Student: The target is a PilZ domain-containing protein from Corallococcus: MHLPRAVPRFEHRLAVRLRGMLPLYTRDVSASGFCAEMLQPMKAGDLVEGALLLGDEEVPFQARVMWSRRSAGERTRGRCGVRFVTIGEDFQRRLEAFRRLQGRRLIRWFT

The starting nanobody, numbered sequentially rather than by an antibody scheme, is: QVQLQESGGGLVQAGESLRLSCAASGGTYPPNAMGWFRQAPGKEREFVASIILSIGSTYAMDFVKGRFTISRDNSKNTLYLQMNSLKPEDTAVYYCAADVISYSGGGSDVDYYWGQGTQVTVSS

Structure prediction before any mutation:
């Protein structure tokens, strides 16, 4: 019966499923790519295939790793930024629609 | 801090089955996804299967396709790996892993946790 804090369940991070890894979680996502934390760093220049999860829907993509680095002081975590090479043609509209719904559920309306 | 404890490993004959368990406890926030990795002697740790807990989405590598099934117990924060039709090449230490999104101030971080592992040995 104990509910998680509302912010964690409705947050802006998107899960990303990549072959051979635990999911990644985006810090930023746009029509052109995303930045995420990762358990095992990918190498800059690599081409990766996966799916972004918009709610229950998977959006398949191919992307190129543009940068990858391990954070100082962290044993098992890095960050990466990727640029989409292929993704569904209506992804920008779907992303914007998803963010509007998620924004209504987040406590980020004070500025 | 999330703590992960694996159990269920052992010595079995080829073709037999085992079920591994991973109990997650502690921490302010529950895991978002959990998974299994394995490491055979002299080899790198490799991903086996994962589940995204919020939606129940599972994924497993082709080398265990149709033989291993990842699942969870909704009431107890326990992850399972059902391993059927075991082969000697499945011999490894199996590790549970979890990711946790934690919240602090106006931001969030993703952290990863490992269990200590459970040995699975499959003899021919």
């Amino acid at each position: 019966m104990h509910l998680p804090r509302a912010v964690p369940r409705f947050e802006h991070r998107l899960a990303v499923r990549l072959r051979g890894m635990l999911p990644l979680y985006t810090r930023d996502v746009s029509a052109s790519g995303f930045c995420a934390e990762m358990l095992q760093p990918m190498k800059a220049g690599d081409l990766v295939e996966g799916a972004l999860l918009l709610g229950d829907e998977e959006v398949p993509f191919q992307a190129r790793v543009m940068w990858s680095r391990r954070s100082a002081g962290e044993r098992t975590r890095g960050r990466c930024g990727v640029r989409f090479v292929t993704i569904g043609e209506d992804f920008q509209r779907r992303l914007e629609a998803f963010r509007r719904l998620q924004g209504r559920r987040l406590i980020r309306w004070f500025t | 801090q999330v703590q992960l404890q694996e159990s269920g490993g052992g010595l079995v004959q080829a073709g037999e089955s085992l079920r591994l368990s991973c109990a997650a406890s502690g921490g302010t926030y529950p895991p978002n996804a959990m998974g299994w990795f394995r490491q055979a002697p002299g080899k790198e740790r490799e991903f086996v299967a994962s589940i995204i807990l919020s939606i129940g989405s599972t994924y497993a590598m082709d080398f265990v396709k149709g033989r291993f099934t990842i699942s969870r117990d909704n009431s107890k924060n326990t992850l399972y790996l059902q391993m059927n039709s075991l082969k000697p090449e499945d011999t490894a230490v199996y590790y549970c892993a979890a990711d946790v999104i934690s919240y602090s101030g106006g931001g969030s971080d993703v952290d990863y946790y490992w269990g200590q592992g459970t040995q699975v040995t499959v003899s021919s």

All structures and binding effects here are computed, and none has been tested experimentally.

Does combining p.Ser57Ala, p.Tyr59Thr and p.Ser108Ile strengthen binding?

Tutor: No, predicted binding gets much weaker. In the starting nanobody, CDR2 residue Ser57 hydrogen-bonds to target Arg17, and Tyr59 lies against target Arg17 and Arg19. In CDR3, Ser108 hydrogen-bonds to target Arg13. The mutant has no reliably modelled binding position. Losing the serine hydroxyls and the aromatic ring could all matter, but their effects cannot be separated.

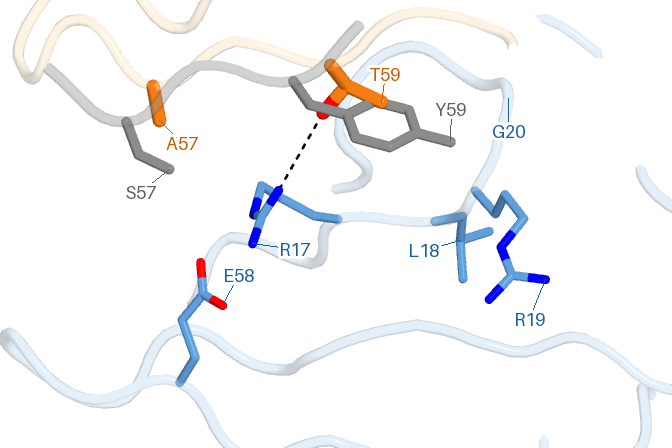
Binder p.Tyr59Thr and p.Ser57Ala near target Arg17 and Arg19, with old side chains gray, new ones orange and target residues blue. These views use one predicted model apiece and draw its polar contacts as dashes; the text follows the consensus of the predictions, so the two can differ.

Student: Does p.Tyr103Trp compromise recognition of the target?

Tutor: Yes, predicted recognition is compromised. This CDR3 tyrosine has no consistent contact with the target, whereas tryptophan reaches target Arg13. Binder Ser57 also gains a hydrogen bond to target Glu58. These additions do not explain the decline, and the starting design stays.

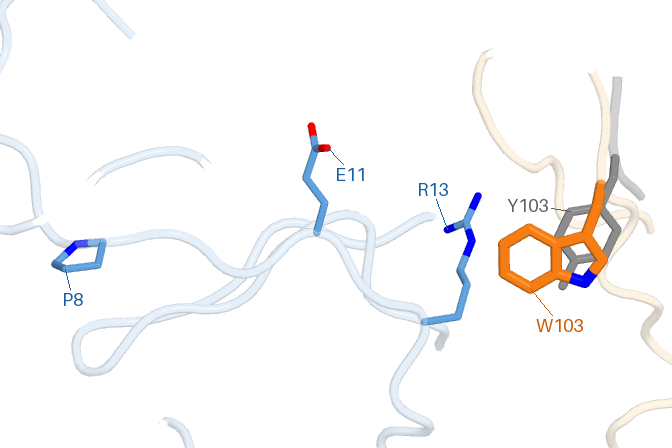
Binder p.Tyr103Trp with target Pro8, Glu11 and Arg13.

Student: Is p.Asp99Phe with p.Tyr112Val an upgrade?

Tutor: No, it is predicted to be a sideways move. In CDR3, phenylalanine gives up Asp99's hydrogen bond to target Tyr25 but lies against Tyr25 and Leu39. Tyr112 covers target Leu22, Met38, Leu39 and Arg77, of which the smaller valine keeps only Leu39. Binder Asp111 also loses its salt bridge to target Arg77. Gains and losses may cancel, and neither mutation is kept.

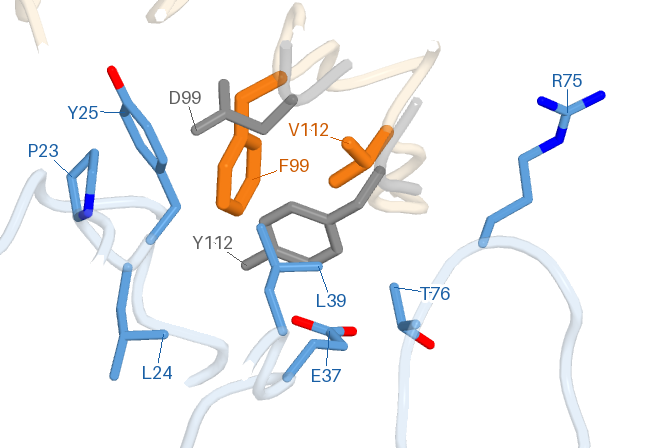
Binder p.Tyr112Val and p.Asp99Phe near target Tyr25, Glu37 and Leu39.

Student: Should p.Tyr59Glu with p.Tyr103Lys be considered a gain-of-binding variant?

Tutor: No, the predicted effect is neutral, so the pair is left behind. Glutamate might seem suited to the target's arginines, but it forms no salt bridge, only staying against Arg17 and losing Arg19. Binder Lys103, like the tyrosine, finds no lasting partner.

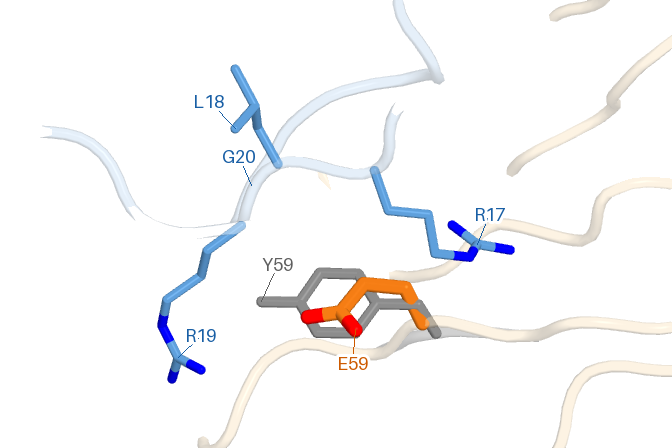
Binder p.Tyr59Glu beside target Arg17 and Arg19.

Student: What is the net effect of p.Ile55Pro, p.Asp109Thr and p.Asp111Gly together?

Tutor: A large net loss in predicted binding, with no dependable placement on the target. Originally, Ile55 in CDR2 only grazes target Leu53, Gly55 and Asp56. In CDR3, Asp109 sits near the like-charged target Glu37, and Asp111 pairs with target Arg77. Threonine could ease the repulsion, but glycine removes a charge pair, and both proline and glycine may disturb loop shape.

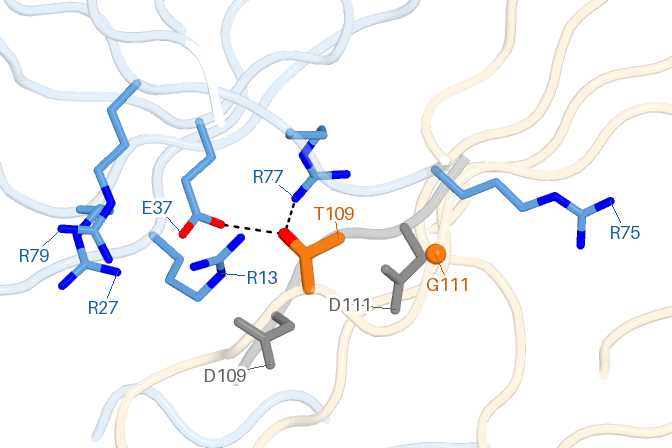
Binder p.Asp109Thr and p.Asp111Gly near target Glu37 and Arg77.

Student: With p.Ile52Tyr, p.Ile55Tyr and p.Val110Glu, does the binder become less sticky toward the target?

Tutor: Yes, it is predicted to be far less sticky. Binder Ile52 in CDR2 normally rests against target Arg17 and Pro23, while Val110 in CDR3 meets target Arg13, Tyr25 and Glu37. The tyrosines may crowd CDR2, and the new glutamate may repel Glu37. These remain guesses, because the mutant yields no trustworthy complex.

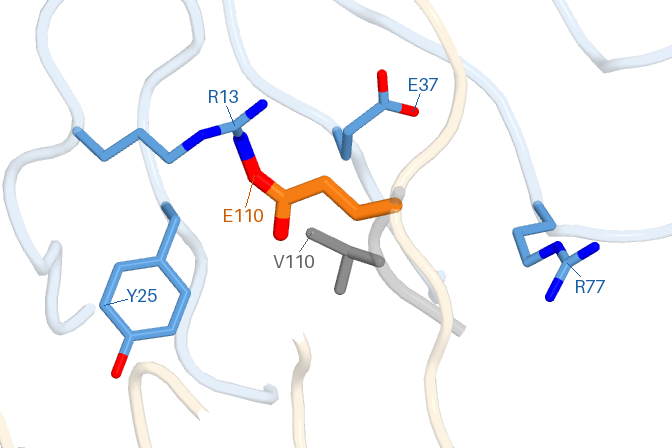
Binder p.Val110Glu among target Arg13, Tyr25, Glu37 and Arg77.

Student: Does p.Tyr29Asp with p.Ile52Met strengthen binding?

Tutor: No, predicted binding gets weaker. Tyr29 in CDR1 has no regular partner, and aspartate merely brushes target Trp109. Methionine keeps Ile52's contacts and adds target Ala15 and Leu53, while binder Val110 loses touch with target Glu37. The longer side chain reaches more surface, but the contacts do not show which mutation is costly.

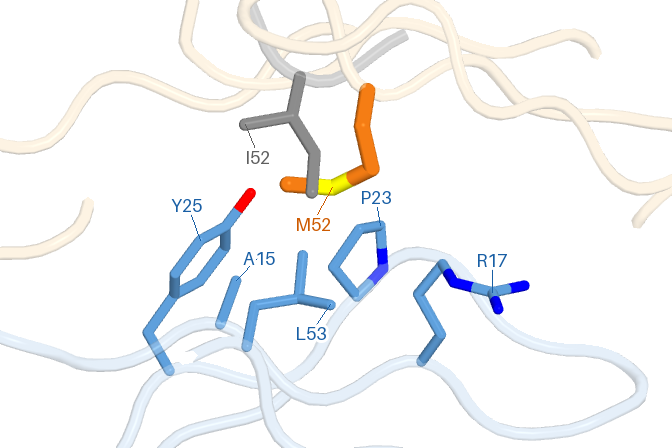
Binder p.Ile52Met with target Ala15, Arg17, Pro23 and Leu53.

Student: Do p.Asp99Asn, p.Tyr103Ser and p.Val110Pro together compromise recognition?

Tutor: No, predicted recognition improves, and this becomes the best design so far. Asn99 stays against target Tyr25 but hydrogen-bonds to the backbone of target Pro23 instead. Pro110 keeps target Arg13 and Glu37, and its backbone bond moves from target Arg77 to Thr76. Ser103 makes no stable contact. Binder Asn32 gains a backbone hydrogen bond to target Tyr25, while the salt bridge from binder Asp111 disappears. Removing a charge beside the target's Pro23 and Tyr25 rings may help, though no mutation can take sole credit.

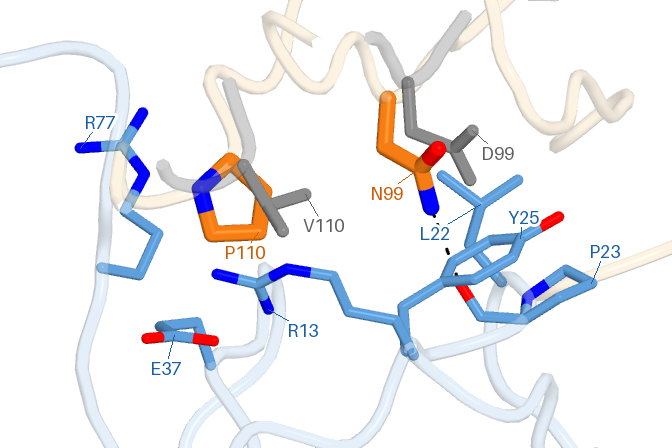
Binder p.Val110Pro and p.Asp99Asn near target Arg13, Pro23, Tyr25 and Glu37.

Student: Is p.Ala33Ser an upgrade over that new design?

Tutor: No, the prediction is a sideways move. This CDR1 alanine touches target Pro23, and serine touches Tyr25 as well, while binder Tyr112 loses some contact with target Glu37. The added hydroxyl forms no hydrogen bond to the target, which may be why it offers nothing. Alanine stays.

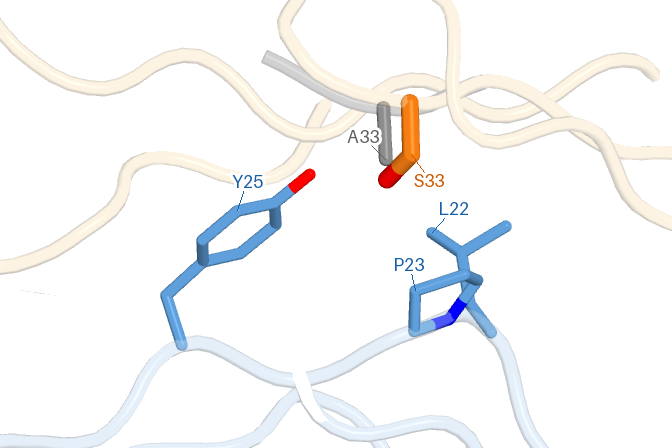
Binder p.Ala33Ser beside target Pro23 and Tyr25.

Student: Does the mutant with p.Ile52Phe, p.Ser57Leu and p.Tyr112Ala gain binding?

Tutor: No, it is predicted to lose a great deal, and the nanobody shifts on the target. Phe52 picks up target Ala15 and Tyr25 but leaves Arg17, and Leu57 loses serine's hydrogen bonds to that arginine. Tyr112 spans target Leu22, Glu37, Met38, Leu39 and Arg75, whereas alanine reaches only Leu39. Loosening the CDR2 and CDR3 sides together probably explains the drop.

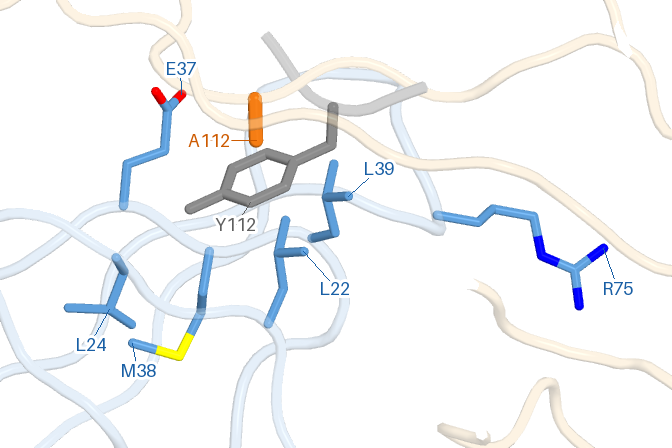
Binder p.Tyr112Ala with target Leu22, Glu37, Met38 and Leu39.

Student: What is the net effect of p.Tyr112Phe alone?

Tutor: A net gain in predicted binding, making it the best design so far. Phenylalanine keeps the ring against target Leu22, Glu37, Met38 and Leu39, and touches Arg77 in place of Arg75. Tyrosine's hydrogen bonds to the target backbone at Glu37 and Arg75 disappear. Since only a hydroxyl is removed, this largely hydrophobic patch seems to prefer a plain ring. The hydroxyl's bond may not repay the cost of taking it out of water.

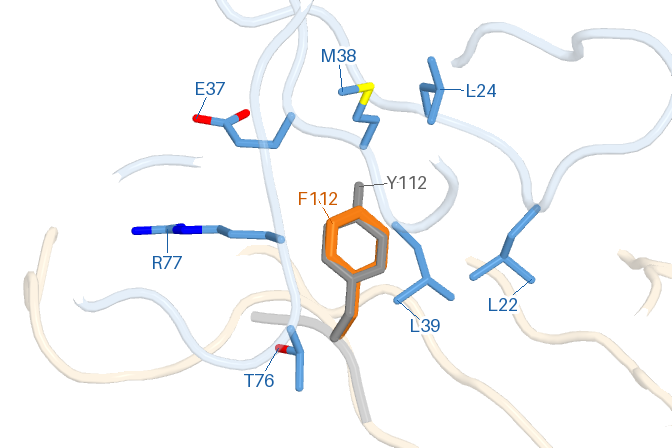
Binder p.Tyr112Phe against target Leu22, Glu37, Met38 and Leu39.

Student: Do p.Asn32Met and p.Gly35Ile make the binder less sticky?

Tutor: Yes, much less sticky in the prediction. In CDR1, Met32 preserves asparagine's contact and backbone hydrogen bond with target Tyr25 and adds Ala15. Ile35, like glycine, only skims target Leu22. However, the nanobody repositions, separating binder Tyr59 from target Arg17 and binder Asp62 from its salt bridge with target Arg19. The extra bulk may force that movement.

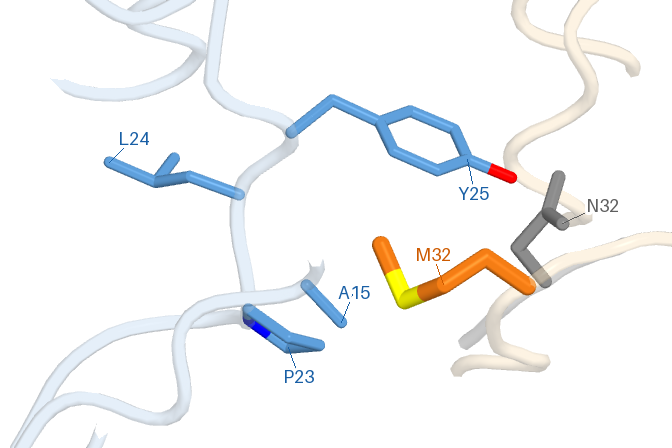
Binder p.Asn32Met near target Ala15 and Tyr25.

Student: Does combining p.Ser57Gln, p.Tyr59Leu and p.Ala97Leu strengthen binding?

Tutor: No, predicted binding is far weaker, and no convincing arrangement emerges. In the best design so far, Ser57 hydrogen-bonds to target Arg17 and Glu58, Tyr59 leans on Arg17, and Ala97 at the base of CDR3 meets target Leu22. Glutamine may be too long to reproduce serine's bonds, and leucine may lack room at position 97.

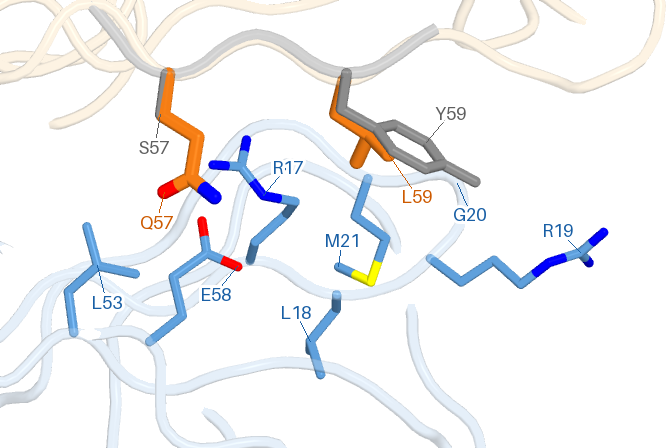
Binder p.Ser57Gln and p.Tyr59Leu, laid onto the earlier design's pose, near target Arg17 and Glu58.

Student: Does p.Asn99Ala with p.Pro110Val compromise recognition?

Tutor: No, recognition is predicted to improve, and the pair carries forward in the best design so far. Alanine gives up the hydrogen bond to target Pro23 and only lightly touches Leu22, Pro23 and Tyr25. Pro110, in the preceding design's model, just grazes target Arg75 and Thr76, whereas the restored valine sits against Arg13 and Glu37. Binder Ser50 gains a hydrogen bond to target Arg17, and Ser108 gains one to target Arg13 while meeting Phe10. The mutations may jointly let CDR3 settle more comfortably.

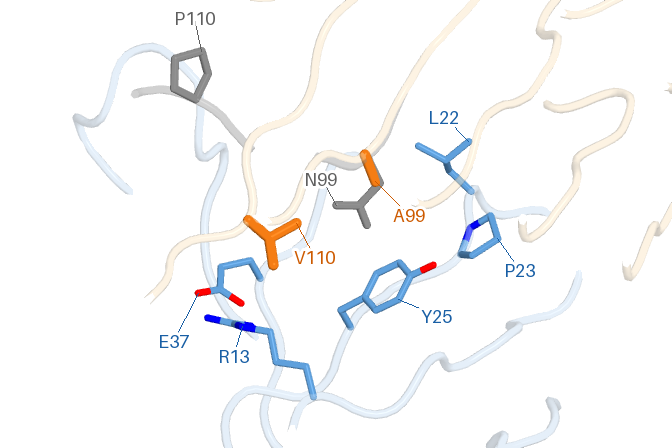
Binder p.Pro110Val and p.Asn99Ala, with the old binder laid onto the new pose, near target Arg13, Pro23, Tyr25 and Glu37.

Student: Is the combination of p.Ile52Tyr, p.Gly106Thr and p.Gly107Pro an upgrade?

Tutor: No, it is a predicted downgrade. Tyr52 keeps target Pro23 and Leu53, adds Ala15 and bonds to the Arg17 backbone, but binder Ser50 and Ser57 lose their hydrogen bonds to Arg17. The CDR3 glycines only brush target Arg9, whereas Thr106 grazes target Glu11 and Pro107 meets target Arg27. The ring may disrupt the serines' network, though a stiffer CDR3 could also contribute.

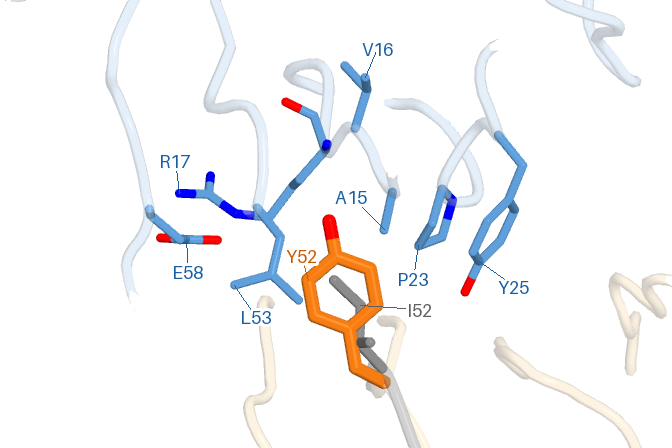
Binder p.Ile52Tyr with target Ala15, Arg17, Pro23 and Leu53.

Student: Should p.Ile52Phe, p.Ser108Thr and p.Phe112Tyr count as a gain-of-binding variant?

Tutor: No, it loses predicted binding. Phe52 adds target Ala15 to isoleucine's contacts, while binder Ser57 loses its backbone bond to target Arg17. Thr108 keeps serine's bonds to target Arg13 but leaves Phe10. Tyr112 retains the hydrophobic patch and adds hydrogen bonds to target Pro23, Glu37 and Thr76. The decline fits the earlier preference for phenylalanine there, although the other mutations may share responsibility.

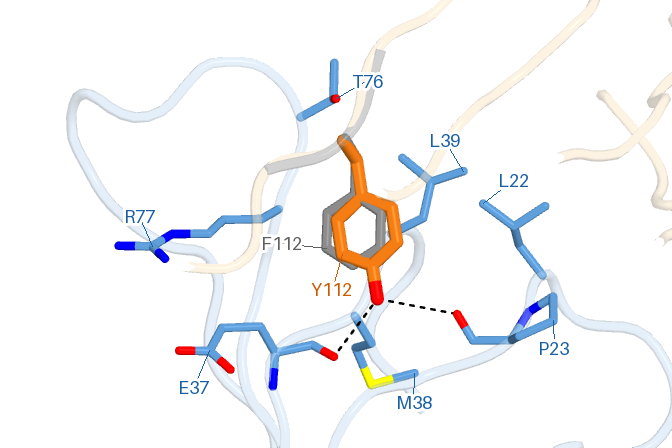
Binder p.Phe112Tyr near target Leu22, Pro23, Glu37 and Thr76.

Student: What is the net effect of p.Gly35Ala?

Tutor: No net effect is predicted, so glycine stays. Both residues make only glancing contact with target Leu22. Binder Phe47 loses touch with Leu22, and Ser50 and Ile52 lose contacts with target Arg17, without an evident penalty. A methyl group appears tolerable here.

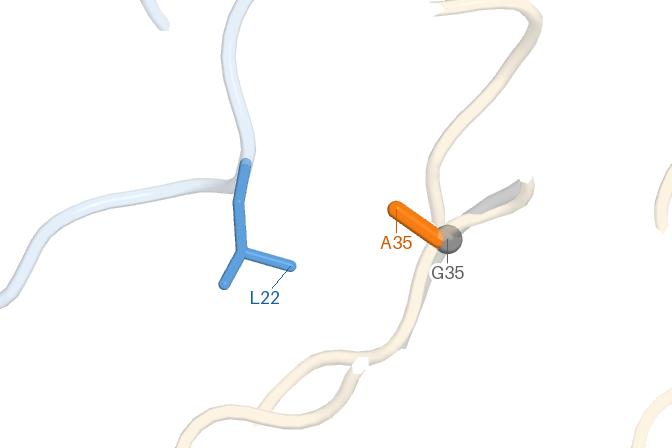
Binder p.Gly35Ala beside target Leu22.

Student: Does p.Thr58Gly make the binder less sticky?

Tutor: No, it is expected to be about equally sticky, and is not kept. This CDR2 threonine hardly reaches target Arg17, and glycine has no persistent contact. Binder Ser50, Ile52 and the Ser57 backbone also lose contacts with Arg17, suggesting that this network can loosen somewhat without harm.

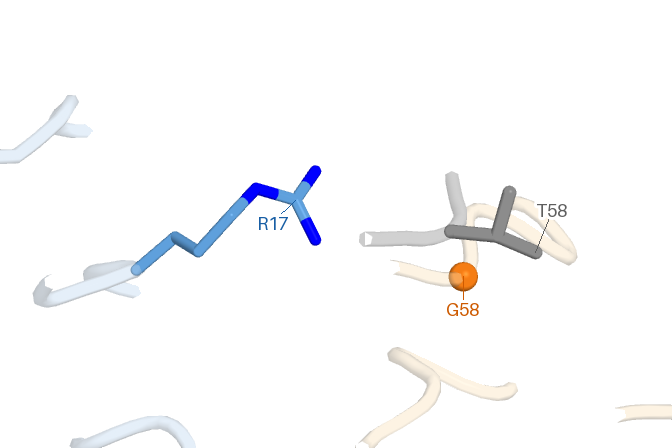
Binder p.Thr58Gly beside target Arg17.

Student: Does p.Ser50Asp with p.Ser108Tyr strengthen binding?

Tutor: No, predicted binding stays about the same, and neither is adopted. In CDR2, Asp50 turns serine's hydrogen bond with target Arg17 into a salt bridge and still touches target Pro23. Tyr108 keeps the backbone bond to target Arg13 but loses the side-chain bond and the contact with target Phe10. One change may offset the other, or both may matter little.

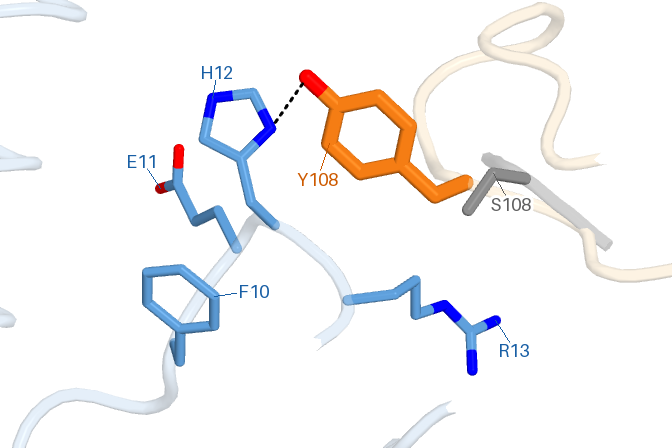
Binder p.Ser108Tyr near target Phe10 and Arg13.

Student: Which design is best overall?

Tutor: The one carrying p.Asp99Ala, p.Tyr103Ser and p.Tyr112Phe relative to the start, with position 110 back at valine. It has a confidently modelled interface and is predicted to bind far better than the starting nanobody.

Its sequence is: QVQLQESGGGLVQAGESLRLSCAASGGTYPPNAMGWFRQAPGKEREFVASIILSIGSTYAMDFVKGRFTISRDNSKNTLYLQMNSLKPEDTAVYYCAAAVISSSGGGSDVDFYWGQGTQVTVSS

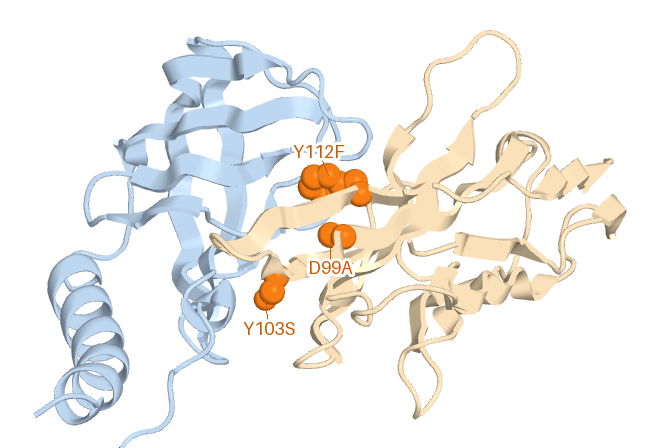
The whole final complex, with the target pale blue, the binder pale orange and the side chains at p.Asp99Ala, p.Tyr103Ser and p.Tyr112Phe as orange spheres.

Student: What does this target want from a binder?

Tutor: The predictions favor hydrophobic cover over target Leu22, Met38 and Leu39. Binder Phe112 is the best-supported choice there, because it wins as a single mutation, and framework Phe37, Phe47 and Trp114 share that surface. Binder Asn32 and Ala33 meet target Tyr25, with small, uncharged Ala99 nearby, while Ile101 and Val110 lie against target Arg13.

At the target's arginines, the predictions favor small hydrogen-bonding residues: binder Ser50 and Ser57 for Arg17, supported by Ile52 and Tyr59, and Ser108 for Arg13. Aspartate at 50 and tyrosine at 108 are tolerated as a pair.

They disfavor tryptophan at binder position 103 and the hydroxyl at 112. Every mutant that replaces Ser57 or enlarges Ile52 also fares worse, as does the one with bulkier residues at 32 and 35, though these changes always come in combination. Added contacts, hydrogen bonds or salt bridges are not enough on their own to improve predicted binding.